Biochemist: The target is a zinc-ribbon domain-containing protein from Bacillota: ELAKEWSANNVRKADEVLPTSSSRVKWVCPTCRGEYYAAIRDRKVGDDACPYCKNDKVLPGFNSLKVRQPELVEREWCYPENILIGVYPDQILESYPGQAWWKCPTCKRKYLMSVKDRLMKQKRGHVACPQCRGRRRVRSFWV

The starting nanobody is: QVQLQESGGGLVQPGGSLRLSCAASGTTHILYGMGWYRQAPGKERELVASIFPGGETRYAESVEGRFTISRDNVKNTLYLQMNSLKPEDTAMYYCRDFATDSWGQGTQVTVSS

Folding the sequences together gives this model.
């Protein structure tokens, strides 16, 4: 059953190992087709083992902020500022707790907000830009 | 690099249907997250439908209930089924791969009496 998720890139074949083995081997997720390592003994039929489908780990092109929120990233992501702080939209999840620079589509001002909080504002229909809300100051990037 | 080619556009009467196709070729990143956009003359390009890994779909309010996005991962092809077409659906339609930011050349949809 689990042999269908066995990666062809493993040195050993699925029928060459015991199901109780502690060896970590490469698996292929049937949903996202991403490859990941897990111990044979830790896998069971129907388990939730894929770290990408669980959103525990980013798979670029699958579950990243860029892919899951393409319009938000295109309209509001401040690439120059975010490159300077090392935050890339295809390298982080929607749940990323770190801060990023955003550009307000209304007032055009840039503001700092965690990715997680920015998406919570979108989900709840709240205005995210602190200047448009009039509630708090944000650090701005001046060119 | 992913290369995208749209087809299936054309002239149709109001209330009619069209099915757009977007054939993908190229690199190893196949059809994880994709969307259909449209652009009418003098307007900004807008996202009308998207599909994500696991099959989740999202639609613009203007097309919800009328348009259905789907894909065939064996053929590496994205589809947009457009039913109950209205004159305001007239636009150039583009597919986009979100991972690579690749765009197709577009296919024209014209809804006119």
């Amino acid at each position: 059953e689990l042999a269908k998720e066995w990666s062809a890139n493993n040195v050993r074949k699925a029928d060459e190992v015991l199901p109780t083995s502690s060896s970590r081997v490469k698996w292929v997720c049937p949903t996202c087709r991403g490859e990941y390592y897990a111990a044979i003994r830790d896998r069971k039929v129907g388990d939730d083992a894929c770290p990408y489908c669980k959103n525990d780990k980013v798979l670029p092109g699958f579950n990243s902020l860029k892919v899951r929120q393409p319009e938000l990233v295109e309209r509001e992501w401040c690439y120059p500022e975010n490159i300077l702080i090392g935050v890339y939209p295809d390298q982080i999840l929607e749940s990323y707790p770190g801060q990023a620079w955003w550009k307000c589509p209304t007032c055009k001002r840039k503001y700092l907000m965690s990715v997680k909080d920015r998406l919570m504002k979108q989900k709840r229909g709240h205005v995210a830009c602190p200047q448009c809300r009039g509630r708090r100051r944000v650090r701005s990037f001046w060119v | 690099q992913v290369q995208l080619q749209e087809s299936g556009g054309g002239l149709v009467q109001p209330g009619g249907s069209l099915r757009l196709s977007c054939a993908a070729s190229g690199t190893t990143h196949i059809l994880y997250g994709m969307g259909w956009y449209r652009q009418a003359p003098g307007k900004e390009r807008e996202l009308v439908a998207s599909i994500f890994p696991g099959g989740e779909t999202r639609y613009a309010e203007s097309v919800e209930g009328r348009f259905t996005i789907s894909r065939d991962n064996v053929k590496n092809t994205l589809y947009l089924q457009m039913n109950s077409l209205k004159p305001e659906d007239t636009a150039m339609y583009y597919c986009r791969d979100f991972a690579t930011d690749s765009w197709g050349q577009g296919t024209q949809v014209t809804v006119s009496s």

Structural biologist: All structures and binding effects here are computed, not measured.

Biochemist: Numbering each chain sequentially, what does the binder's Asp101Glu do in CDR3?

Structural biologist: It is expected to reduce affinity. Asp101 only grazes target Lys66, and with the longer glutamate the binder has no reliably predicted pose. That marginal contact hardly explains the loss. The starting design remains our template, the best so far.

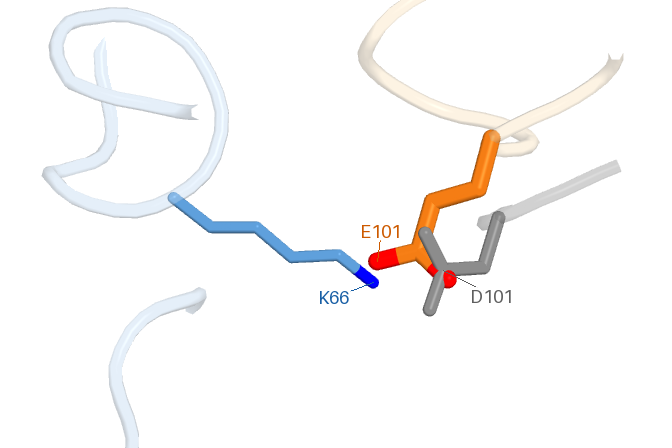
Asp101Glu beside target Lys66, with the old side chain gray, the new one orange and the target blue. Dashes in these pictures mark polar contacts in a single prediction; the discussion ignores those that don't recur across predictions.

Biochemist: What about Tyr32Trp in CDR1 with Arg96Phe and Phe98Leu in CDR3?

Structural biologist: Predicted affinity falls. In the template, Tyr32 hydrogen-bonds to the backbone of target Cys32, Arg96 forms a salt bridge with target Glu74, and Phe98 rests against target Val67 and Pro70. The variant has no dependable pose, and no single change can be blamed.

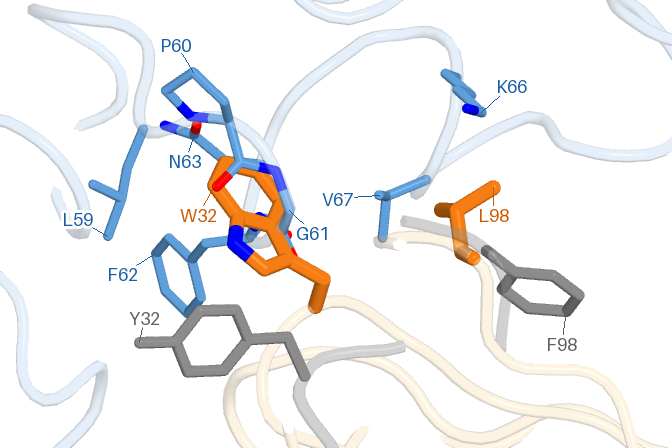
Phe98Leu and Tyr32Trp overlaid on the template's pose, near target Gly61, Phe62, Lys66 and Val67.

Biochemist: And Gly54Lys in CDR2?

Structural biologist: The modelled interface improves, so Lys54 joins the template. Glycine makes no lasting contact, whereas lysine lies against target Cys53. No salt bridge appears, suggesting that its reach matters more than its charge.

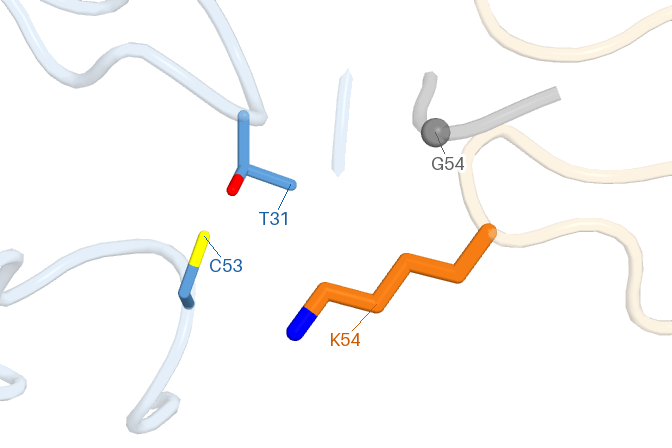
Gly54Lys with target Thr31 and Cys53.

Biochemist: How does Arg58His, also in CDR2, fare?

Structural biologist: Predicted affinity falls sharply. Arg58 hydrogen-bonds to the backbone of target Arg68, despite their like charges, and touches target Trp142. Histidine may be too short to do the same, and the binder's placement becomes uncertain.

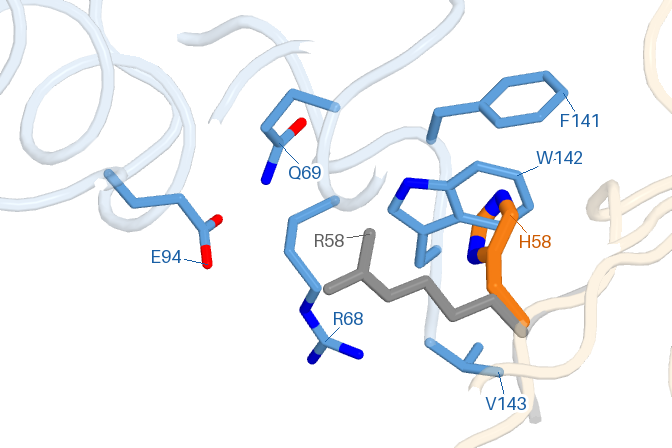
Arg58His overlaid on the template's pose, near target Arg68, Glu94 and Trp142.

Biochemist: What happens with Tyr32Phe?

Structural biologist: This change is expected to enhance affinity, and it is kept. Tyrosine contacts target Gly61 and Phe62 and bonds to the target's Cys32 backbone. Phenylalanine lacks the hydroxyl and simply nestles against target Cys32 and Phe62, so a nonpolar ring seems to suit this patch. The gain comes even though binder Arg58 loses its hydrogen bond and binder Phe98 leaves target Val67.

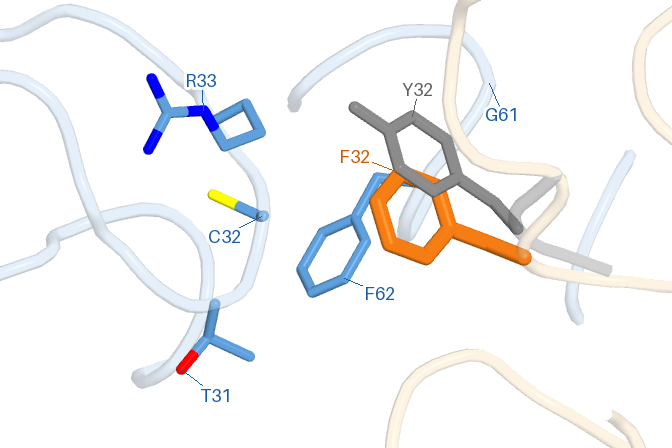
Tyr32Phe with target Cys32, Gly61 and Phe62.

Biochemist: And Ile30Pro, nearby in CDR1?

Structural biologist: Predicted affinity rises, making this the new template. Isoleucine leans on target Arg33, which proline only brushes. The binder shifts, restoring Arg58's bond to the target Arg68 backbone while Lys54 leaves target Cys53. Proline restricts the backbone and may favor a useful loop shape.

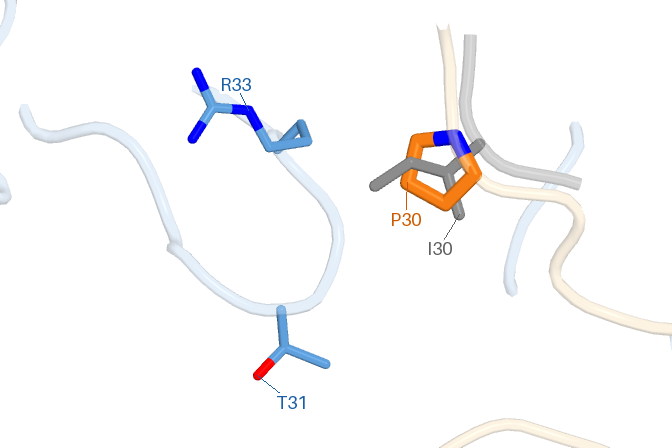
Ile30Pro with target Thr31 and Arg33.

Biochemist: What does Pro30Asp do at the same position?

Structural biologist: The modelled interface deteriorates badly, so proline stays. Aspartate could in principle pair with target Arg33, yet it holds no stable contact. Losing proline's rigidity may matter more than losing its light touch on that arginine.

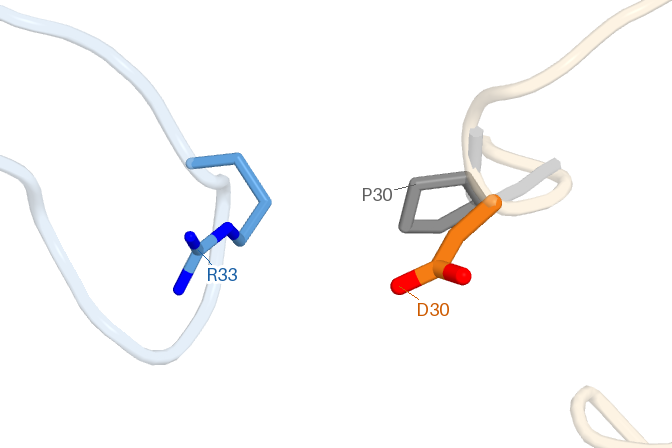
Pro30Asp with target Arg33.

Biochemist: How about Arg96Tyr?

Structural biologist: It is expected to reduce affinity greatly. The template's Arg96 forms salt bridges with target Glu71 and Glu74. Neutral tyrosine cannot balance those acids, which probably explains why no convincing pose emerges.

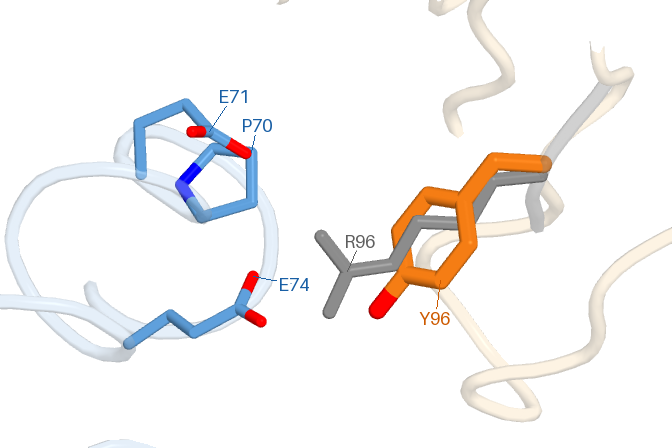
Arg96Tyr overlaid on the template's pose, near target Pro70, Glu71 and Glu74.

Biochemist: What does adding a methyl group through Gly33Ala do in CDR1?

Structural biologist: Predicted affinity falls. Both residues just skim target Val67, and binder Lys54 even gains a hydrogen bond to the backbone of target Cys53. The contacts don't explain this result.

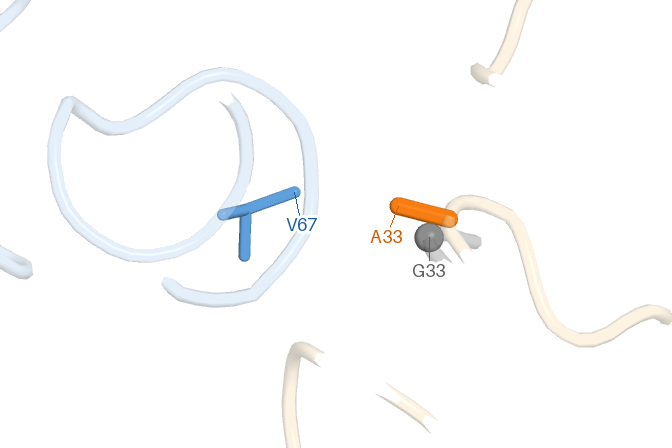
Gly33Ala with target Val67.

Biochemist: And Phe52Tyr in CDR2?

Structural biologist: The modelled interface deteriorates severely. Phe52 lies against target Arg68, while the tyrosine variant cannot be placed with confidence. The added hydroxyl may lack room or a hydrogen-bonding partner.

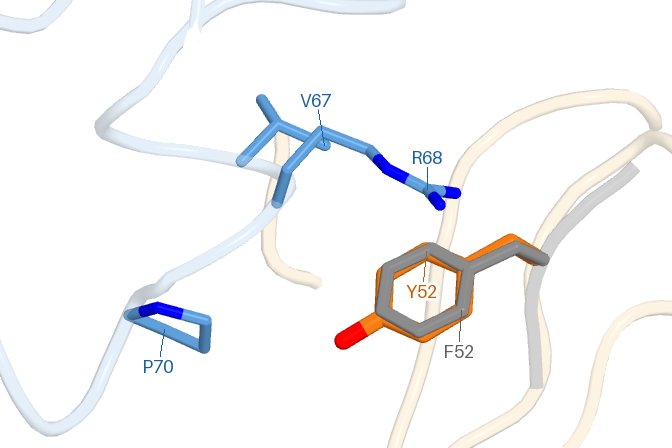
Phe52Tyr overlaid on the template's pose, near target Val67, Arg68 and Pro70.

Biochemist: What comes of Phe32Pro?

Structural biologist: It is expected to reduce affinity. The ring's contacts with target Cys32 and Phe62 vanish, the binder moves, and its Arg58 loses the hydrogen bond. Binder His29, Leu31 and Pro53 now meet target Phe62, Thr31 and Val67, respectively, but apparently cannot compensate.

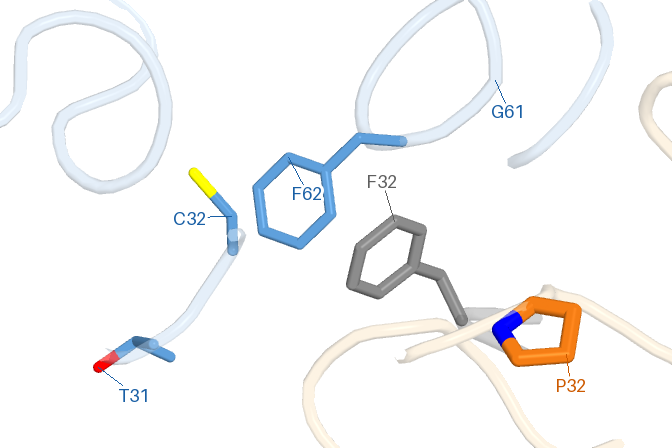
Phe32Pro with target Thr31, Cys32, Gly61 and Phe62.

Biochemist: What about His29Ser, Pro53Ala and Thr100Ser together, one in each CDR?

Structural biologist: Predicted affinity rises, and all three enter the template. Ser29 grazes target Arg33, where histidine has no lasting contact. Ala53 sits against target Phe62 as proline does, and neither residue at binder position 100 engages the target steadily. Binder Lys54 gains contact with target Thr31. The credit cannot be assigned to any one change.

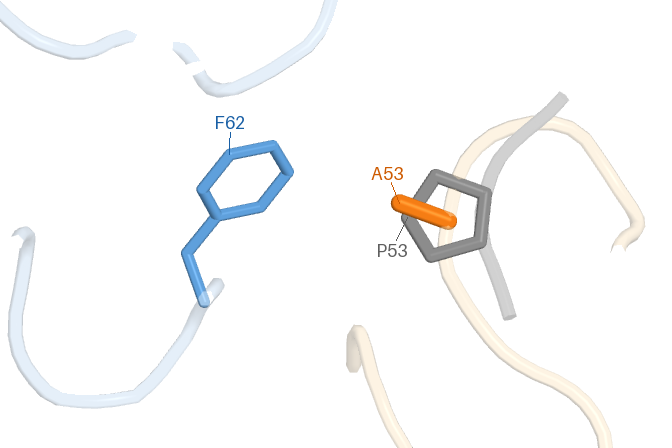
Pro53Ala with target Phe62.

Biochemist: And Phe52Trp, Glu56Asp and Arg96Asn together?

Structural biologist: Predicted affinity falls steeply, and no trustworthy pose remains. In the template, Phe52 touches target Arg68, Glu56 in CDR2 forms a salt bridge with it, and Arg96 pairs with target Glu71 and Glu74. A bulkier ring, a shorter acid and a lost charge could each contribute.

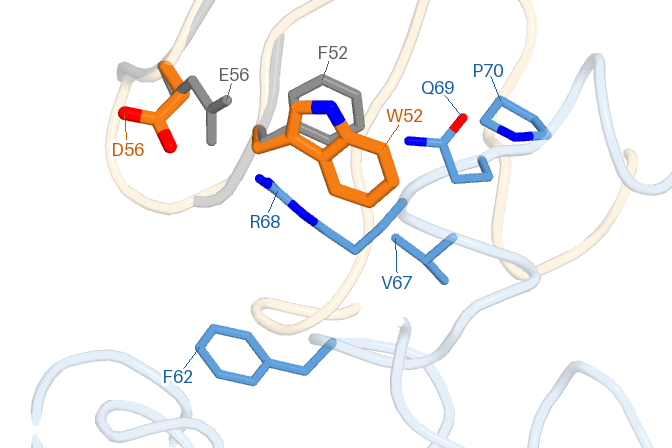
Phe52Trp and Glu56Asp overlaid on the template's pose, near target Val67, Arg68 and Pro70.

Biochemist: How does Phe98Lys compare with the template?

Structural biologist: The modelled interface deteriorates. Lysine keeps phenylalanine's contact with target Pro70, adds a salt bridge to target Glu71 and bonds through its backbone to target Lys66. Binder Arg58 also pairs with target Glu94. However, binder Asp101 approaches the like-charged target Glu74, and binder Lys54 leaves target Thr31. Those costs, or the missing ring, may outweigh the new bonds.

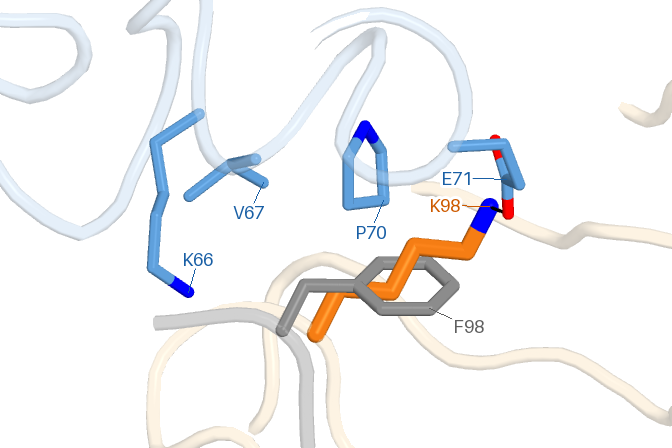
Phe98Lys with target Lys66, Val67, Pro70 and Glu71.

Biochemist: What about Glu56Thr?

Structural biologist: This variant is expected to reduce affinity substantially. Short, neutral threonine cannot replace glutamate's salt bridge to target Arg68, and the pose becomes uncertain, suggesting that this pairing anchors the binder.

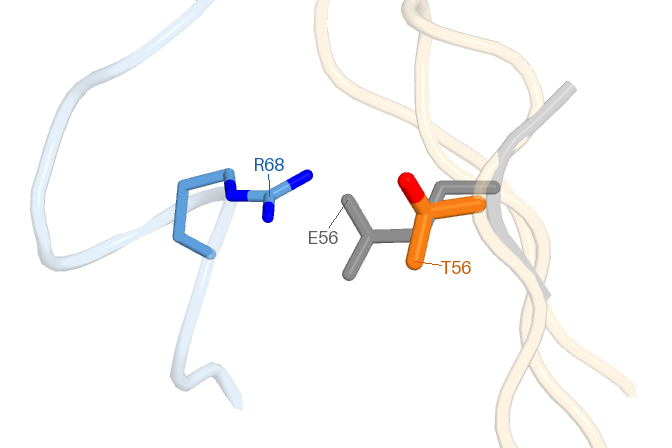
Glu56Thr overlaid on the template's pose, near target Arg68.

Biochemist: Which design is best overall?

Structural biologist: The one carrying His29Ser, Ile30Pro, Tyr32Phe, Pro53Ala, Gly54Lys and Thr100Ser. Its interface is confidently modelled, and its predicted affinity is far above that of the starting design. Its sequence is: QVQLQESGGGLVQPGGSLRLSCAASGTTSPLFGMGWYRQAPGKERELVASIFAKGETRYAESVEGRFTISRDNVKNTLYLQMNSLKPEDTAMYYCRDFASDSWGQGTQVTVSS

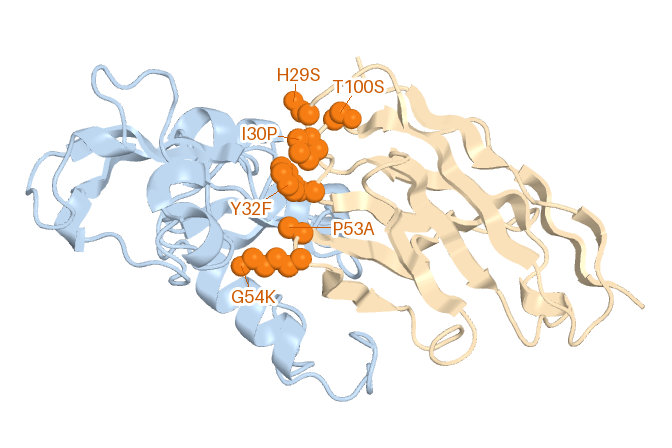
The final complex, with the target pale blue, the binder pale orange and side chains that differ from the start as orange spheres.

Biochemist: So what does this target want from a binder?

Structural biologist: The predictions favor Phe52, Glu56 and Arg58 around target Arg68, supplying a plain aromatic ring, an acid and a long hydrogen-bond donor. They favor positive Arg96 facing target Glu71 and Glu74, and nonpolar rings elsewhere: Phe32 against target Cys32 and Phe62, and Phe98 against target Pro70. The binder's loops do best with rigid Pro30, small Gly33, long Lys54 and the short acid Asp101.

They disfavor removing the charges at binder positions 56, 58 and 96, placing hydroxyls on the rings at 32 and 52, or putting aspartate at 30. Trading the ring at 98 for lysine also lowers predicted affinity, even with extra salt bridges.